Designing a Minibinder for Methylated-DNA--Protein-Cysteine Methyltransferase

The target is the constitutive methylated-DNA--protein-cysteine methyltransferase from Eubacteriales, or possibly one domain of it. Enzymes of this family repair alkylated DNA.

Target sequence: MSGYDLVTDSPTKRIYEAVKRIPKGHVATYGKIAEMAGDHRMARAVGNALHKNPDPEHIPCFRVVNAKGELAGAFAFGGEDVQAELLRADGVEVINGRVDLEKYGICVCGNLGKNSGRY

Starting binder, a 73-residue minibinder: SEAERLAKIVEKEDPSLSEKAQIFVKAVKSRDVTEAERMVEELSIAIEKKYPGMQGARMVILLFKKILEALKQ

Computed backbone of the complex, before any changes:
């Protein structure tokens, strides 16, 4: 039983729930996940929570990229190549370690596929 | 193929996993779902034991599982 279920008000739990909402074929920025978790200023906390992800099978942290669409290379086994392969298996194009946020950024009500500046 | 690319990444990072990774590749190429599933389980156990809590290693395990699920379709 995960200890995260015992901390119902945890920012970490809200972050994981937000990441679960990223559908296959899409990505979200750290800032967008922070916003979904209740505080858009917590993007660094999102990175820390994803580093500690207890259940990568159901919390698709590989779908999270930075504000430029760049992959998180340093903590990946085999570098960013594995994250890129996971994204490609989703149908997301990865070019030079980067994902096109206009094409693959998640939809929030009324902004699907458009550059809103709120990725 | 995805399986071959993943095996290459794994072999480069940890040559001790090469044999299991190549058995997985062979199983995928022959569409042997039972053998592929067995190898994903063995690889998952070996990787988690050797790299506990390492998110990169967990992403590798996830990618093996995704390839297996695609094979089952």
């Amino acid at each position: 039983m995960s200890g995260y279920d015992l901390v119902t008000d945890s920012p970490t739990k809200r972050i994981y729930e937000a990441v679960k909402r990223i559908p296959k074929g899409h990505v979200a920025t750290y800032g967008k996940i922070a916003e979904m978790a209740g505080d858009h200023r917590m993007a660094r906390a999102v990175g820390n929570a994803l580093h500690k992800n207890p259940d990568p099978e159901h919390i698709p942290c590989f779908r999270v990229v930075n504000a430029k669409g760049e992959l998180a290379g340093a903590f990946a086994f085999g570098g960013e190549d594995v994250q890129a392969e996971l994204l490609r298996a989703d149908g997301v194009e990865v070019i030079n370690g980067r994902v096109d946020l206009e094409k693959y950024g998640i939809c929030v009500c009324g902004n699907l596929g458009k550059n809103s500046g709120r990725y | 193929s995805e399986a071959e690319r993943l095996a290459k990444i794994v072999e480069k990072e940890d040559p001790s996993l090469s044999e299991k990774a190549q058995i997985f590749v062979k199983a995928v190429k022959s569409r042997d779902v039972t053998e592929a599933e067995r190898m994903v389980e063995e690889l998952s156990i070996a990787i988690e034991k050797k790299y506990p809590g390492m998110q990169g290693a967990r992403m590798v395990i996830l990618l093996f599982k995704k390839i297996l699920e695609a094979l089952k379709q």

The site on the target spans helices and loops from Leu50 to Arg63 and from Ala74 to Asp90. It mixes nonpolar residues, such as Pro56, Phe62, Phe75, Phe77, Val82 and Leu86, with acidic ones, such as Glu57 and Glu85. The binder faces it mainly with helices 1 and 4.

Every structure and binding outcome here comes from computation, not measurement. Each trial modifies the best design so far, initially the starting binder, and is compared with it.

1. Is the L62F and K65E variant something I'd regret ordering, binding-wise? Prediction: Probably; binding gets worse. In helix 4, binder Leu62 rests against the target's Glu57, Phe62 and Leu86, while binder Lys65 forms a salt bridge with Glu57. The variant cannot be placed reliably, so its contacts are unknown. Crowding by the ring or repulsion between glutamates could be responsible. Neither substitution is kept.

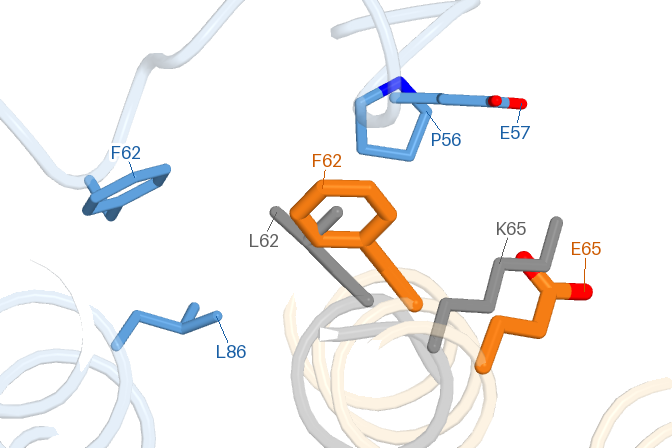
L62F and K65E near target Pro56, Glu57, Phe62 and Leu86, with old side chains in gray, new ones in orange and target residues in blue. Only one of the repeated predictions is pictured each time, with dashes for its possible hydrogen bonds; the description keeps to bonds found in a majority of the models.

2. What happens to affinity when E13D is introduced into the binder? Prediction: Affinity holds about steady. Binder Glu13, in helix 1, lies against target Phe77 and Gly78. The shorter aspartate still touches Phe77 and hydrogen-bonds to the Gly78 backbone, while binder Met59 loses contact with target Phe62. These changes may offset each other, and the substitution is set aside.

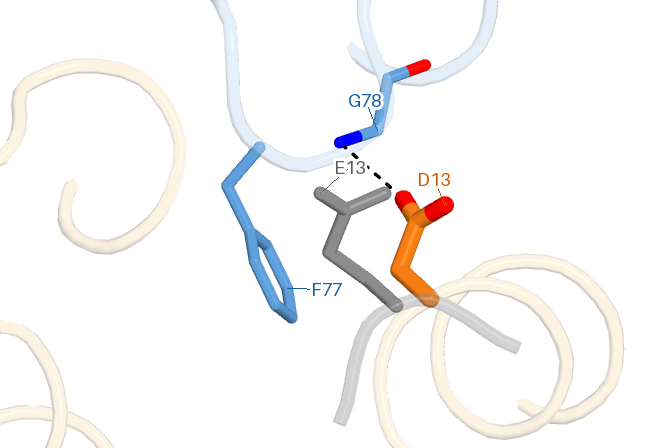
E13D beside target Phe77 and Gly78.

3. Is the R58H and L62F variant affinity-enhancing, affinity-reducing or neutral? Prediction: Affinity-reducing. Binder Arg58, in helix 4, hydrogen-bonds to the backbone of target Asn53 and leans on Pro56. The variant's position on the target is uncertain. L62F is shared with trial 1, which casts suspicion on the ring without isolating it. Both substitutions are dropped.

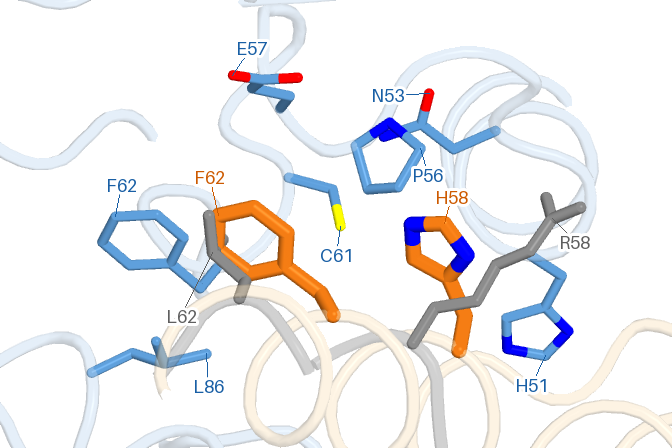
R58H and L62F with target Asn53, Pro56, Glu57, Phe62 and Leu86.

4. How do M54F and L63A change affinity? Prediction: They probably leave it about the same. Binder Met54, in a loop, only grazes target Phe77, whereas phenylalanine settles against Ala76. In helix 4, binder Leu63 touches target Glu85 and Leu86, and alanine retains only Leu86. Either both changes are tolerated or one compensates for the other. Neither is carried forward.

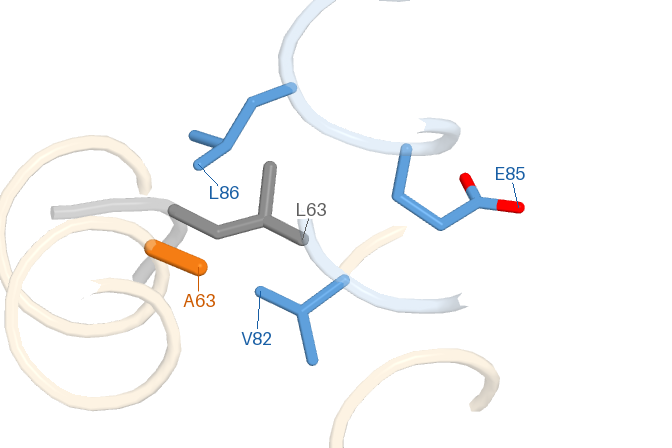
L63A near target Val82, Glu85 and Leu86.

5. Would I regret ordering G56W with L63I, as far as binding goes? Prediction: Probably; binding weakens. Binder Gly56, in helix 4, makes a backbone-to-backbone hydrogen bond with target Phe75, a close approach that may leave no room for tryptophan. Isoleucine also brings branching next to the backbone at binder position 63, which helices tend to disfavor. With no dependable model of the complex, either could be the cause. Both are discarded.

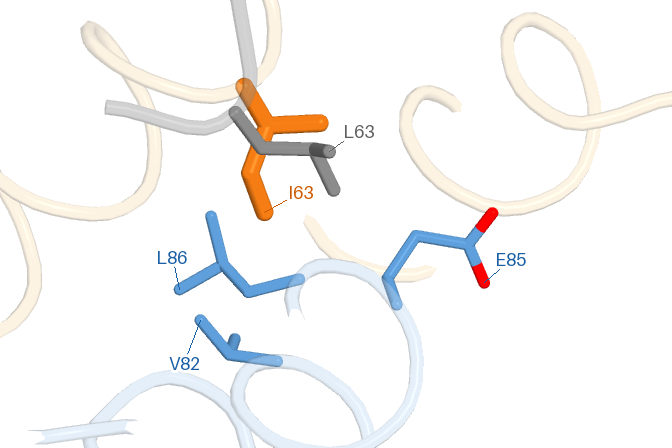
L63I facing target Val82, Glu85 and Leu86.

6. What happens to affinity when the binder carries M59I? Prediction: Affinity falls. Binder Met59 reaches from helix 4 to target Phe62, Gln83 and Leu86. No clear binding arrangement emerges for the variant. Isoleucine is also hydrophobic, so shape is the likelier problem: its branch at the beta carbon may fit poorly here. Methionine stays.

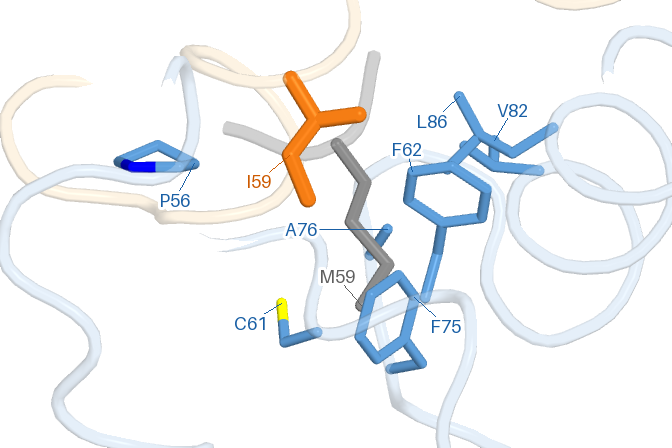
M59I among target Pro56, Phe62, Phe75, Val82 and Leu86.

7. Does combining E13H, Q55W and L63N enhance affinity, reduce it or have no effect? Prediction: It reduces affinity. Binder Gln55, in helix 4, hydrogen-bonds to the backbone at target His51 and Asn53 and touches Phe75. Tryptophan may be too bulky there, and asparagine at binder position 63 would be a polar neighbor for target Leu86. The complex is too uncertain to separate these effects from that of histidine. None is kept.

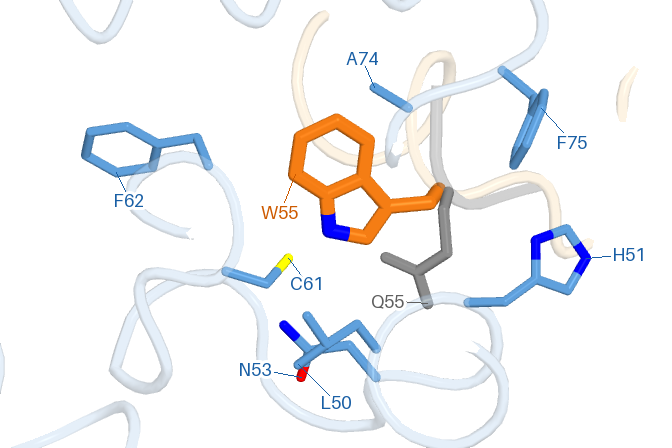
Q55W near target His51, Asn53, Cys61 and Phe75.

8. How do V60D and L62A change affinity? Prediction: They probably lower it a great deal. Binder Val60, in helix 4, sits against target Phe77 and Val82. Aspartate would put a charge on that nonpolar patch, while alanine would remove most of the binder side chain that meets target Phe62 and Leu86. Both explanations are inferences, since the variant has no trustworthy placement. The pair is rejected.

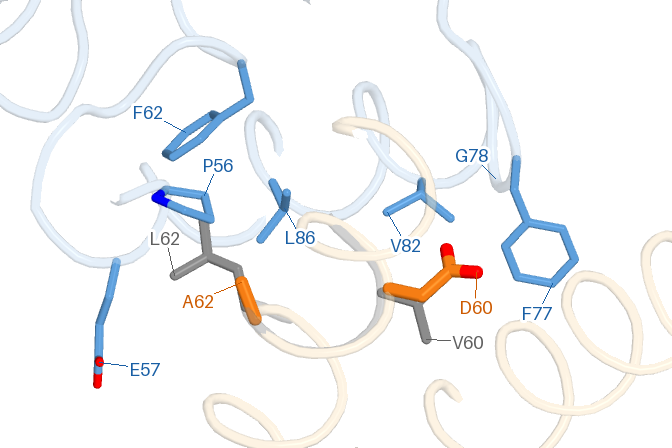
V60D and L62A opposite target Phe62, Phe77, Val82 and Leu86.

9. Would ordering the E2I and I9F variant cost me binding? Prediction: Not really; binding is essentially unchanged. Both positions are in helix 1. Binder Glu2 skims target Ala89, and isoleucine merely skims Glu85. Binder Ile9 contacts target Asp81 and Val82, while phenylalanine contacts Phe77, Gly78 and Val82. The ring seems to find room without a net benefit, and neither substitution is adopted.

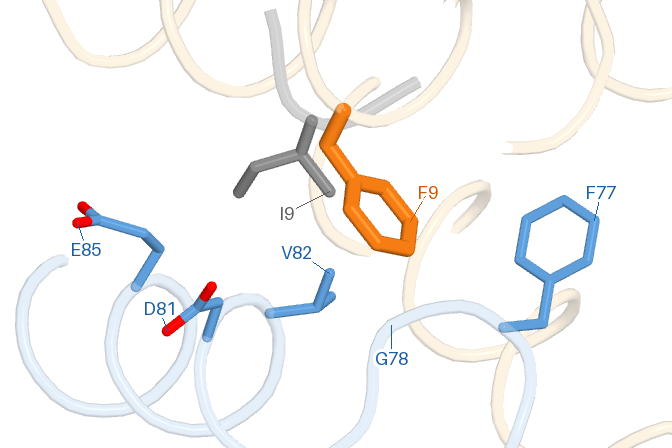
I9F beside target Phe77, Gly78, Asp81 and Val82.

10. What happens to affinity when E13G and M59Q are introduced? Prediction: Affinity falls. Glutamine is close to methionine in size, but would bring a polar amide to target Phe62 and Leu86. Glycine removes the binder side chain beside target Phe77 and may loosen helix 1. How the variant sits is unresolved, so the cause remains open. Both are dropped.

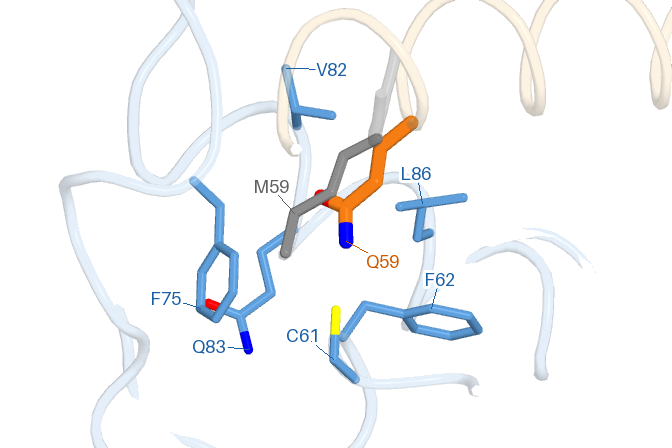
M59Q near target Phe62, Gln83 and Leu86.

11. Is the R5E, A57Y and K65E variant affinity-enhancing, affinity-reducing or neutral? Prediction: Affinity-reducing. Binder Arg5, in helix 1, forms a salt bridge with target Glu85, as binder Lys65 does with target Glu57. Both charges are reversed, which could cause repulsion. Tyrosine also adds bulk in helix 4, where binder Ala57 brushes target Phe77. No reliable arrangement is available to distinguish these possibilities, and the starting binder remains the best design so far.

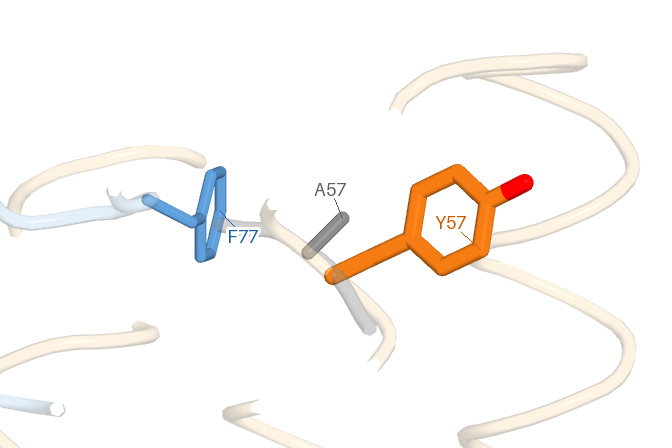
A57Y beside target Phe77, with the variant overlaid on the earlier design's pose.

12. How does M59L change affinity? Prediction: It probably raises it. Binder Leu59 keeps methionine's contacts with target Phe62 and Leu86 and exchanges Gln83 for Pro56. Leucine branches farther from the backbone than the isoleucine of trial 6 and lacks glutamine's polarity, which may suit this hydrophobic spot. The gain comes even though binder Lys65 loses its salt bridge with target Glu57. This variant becomes the best design so far.

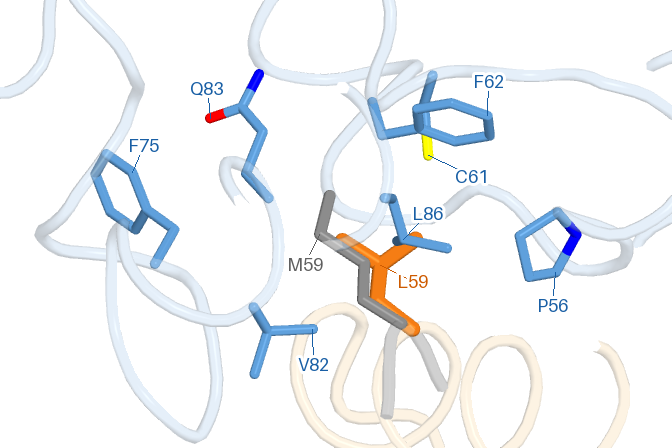
M59L among target Pro56, Phe62, Gln83 and Leu86.

13. Is L63V something I'd regret ordering, binding-wise? Prediction: Probably; binding gets worse. Like leucine, binder Val63 touches target Glu85 and Leu86, so the contacts do not explain the loss. Smaller size alone is also unconvincing, since alanine is tolerated alongside M54F in trial 4. Valine's beta branching, shared with isoleucine, may sit badly in helix 4. Leucine stays.

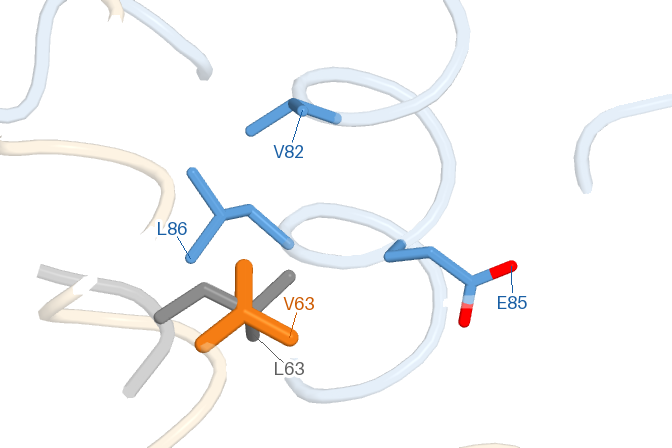
L63V against target Val82, Glu85 and Leu86.

14. What happens to affinity when L62Y is introduced? Prediction: Affinity falls sharply. Binder Leu62 now nestles among target Pro56, Glu57, Phe62 and Leu86, and the tyrosine variant finds no convincing fit. Together with the phenylalanine variants, this single substitution suggests that the space suits leucine better than a rigid aromatic ring. It is discarded.

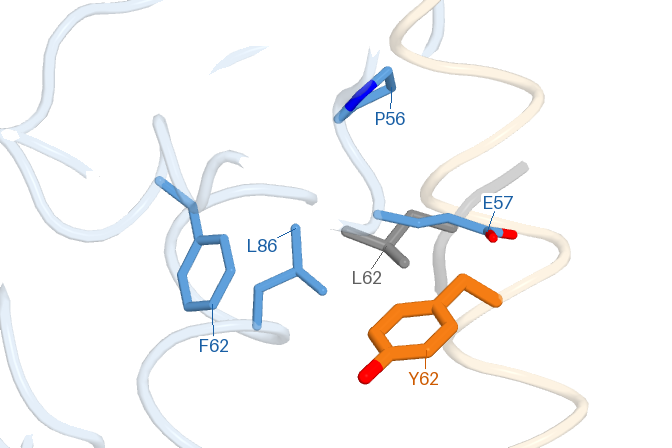
L62Y with target Pro56, Glu57, Phe62 and Leu86.

15. Does G53N with Q55D enhance affinity, reduce it or act neutrally? Prediction: The pair is roughly neutral. Binder Gly53, in a loop, grazes target His51, while asparagine makes no lasting contact. Binder Gln55 now lies against target His51 and Asn53; aspartate hydrogen-bonds to His51 and touches Phe75. Binder Lys65 also regains its salt bridge with target Glu57. These polar gains bring no clear advantage, and neither substitution is retained.

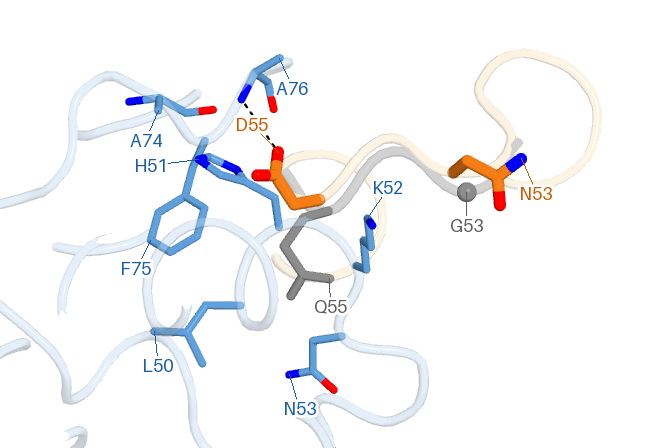
G53N and Q55D near target His51, Asn53 and Phe75.

16. How do Q55I, R58K and E69R change affinity? Prediction: They probably raise it substantially. All are in helix 4. Binder Ile55 keeps glutamine's contacts with target His51 and Asn53 and adds Pro56, Cys61 and Phe75. Binder Lys58 stays on Pro56 but lacks arginine's hydrogen bond to the Asn53 backbone. Binder Glu69 has no consistent partner, whereas arginine forms a salt bridge with target Glu57. Added hydrophobic contact and better charge matching plausibly contribute, though no substitution is isolated. All three enter the best design so far.

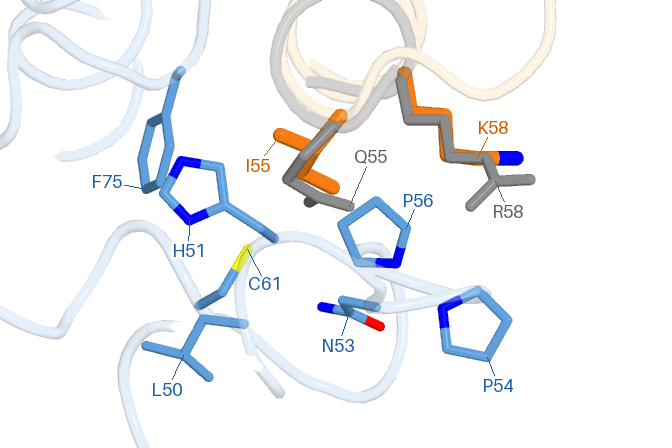
Q55I and R58K among target His51, Asn53, Pro56, Cys61 and Phe75.

17. Would I regret ordering K26R, as far as binding goes? Prediction: Not really; binding is about the same. Binder position 26 is in helix 2, where neither lysine nor arginine keeps in touch with the target. Preserving the charge away from the interface would be expected to matter little. Lysine stays.

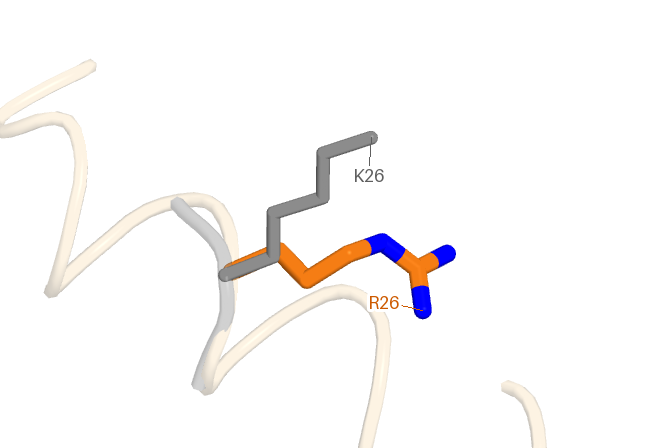
K26R, with no target residue close enough to be drawn.

18. What happens to affinity when E2A and E13A are introduced? Prediction: Affinity rises. Binder Ala2 gives up glutamate's faint contacts with target Glu85 and Ala89, while binder Ala13 still meets target Phe77 and Gly78. Binder Ile9 shifts from target Asp81 to Glu80, and binder Lys12 gains a salt bridge with Glu80. Removing negative charges may help helix 1 settle against this acidic stretch, although the individual effects are unknown. Both substitutions are kept.

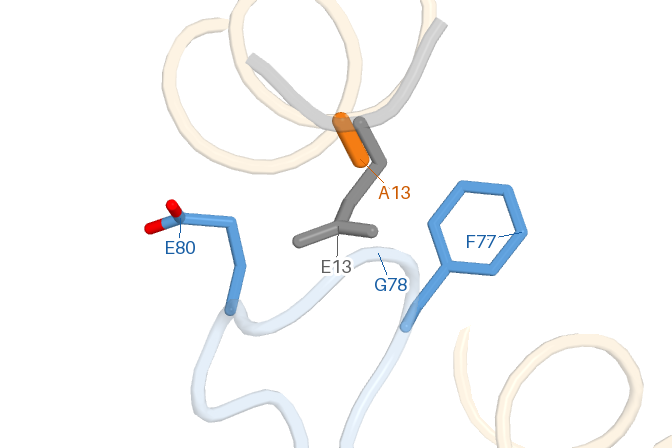
E13A beside target Phe77, Gly78 and Glu80.

The best design overall comes from trial 18 and carries E2A, E13A, Q55I, R58K, M59L and E69R. It is predicted to bind far better than the starting binder, with a confidently modelled interface.

Final sequence: SAAERLAKIVEKADPSLSEKAQIFVKAVKSRDVTEAERMVEELSIAIEKKYPGMIGAKLVILLFKKILRALKQ

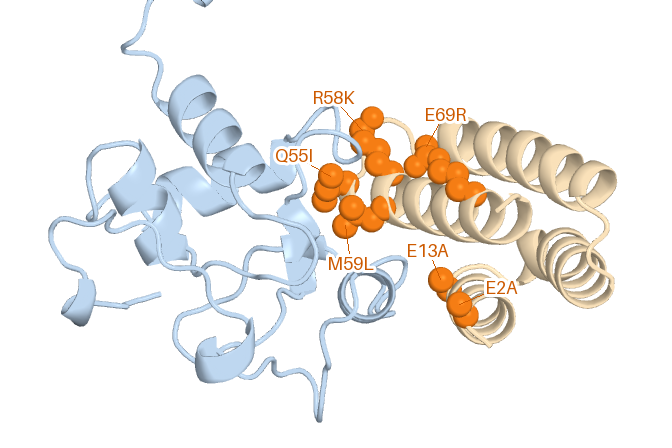
The whole final complex, with the target in pale blue, the binder in pale orange and side chains that differ from the start as orange spheres.

For this target, the predictions favor an aliphatic face on binder helix 4. Leu59 and Leu62 cover target Pro56, Phe62 and Leu86, and Leu63 meets target Glu85 and Leu86. Single substitutions give the firmest support for these three leucines. Binder Ile55 reaches target Pro56, Cys61 and Phe75, while binder Val60 covers target Phe77 and Val82, though both are tested only in combinations.

Around that core, the predictions favor positive charges facing the target's acids: binder Arg5 with Glu85, Lys12 with Glu80 and Arg69 with Glu57. They also favor alanine over glutamate at binder positions 2 and 13, taken together.

The clearest things to avoid, by predicted affinity, are tyrosine at binder position 62, isoleucine at 59 and valine at 63. Combined substitutions add more tentative warnings against phenylalanine or alanine at 62, tryptophan at 55 or 56, tyrosine at 57, polar side chains at 59, 60 or 63, and glutamate at 5 or 65.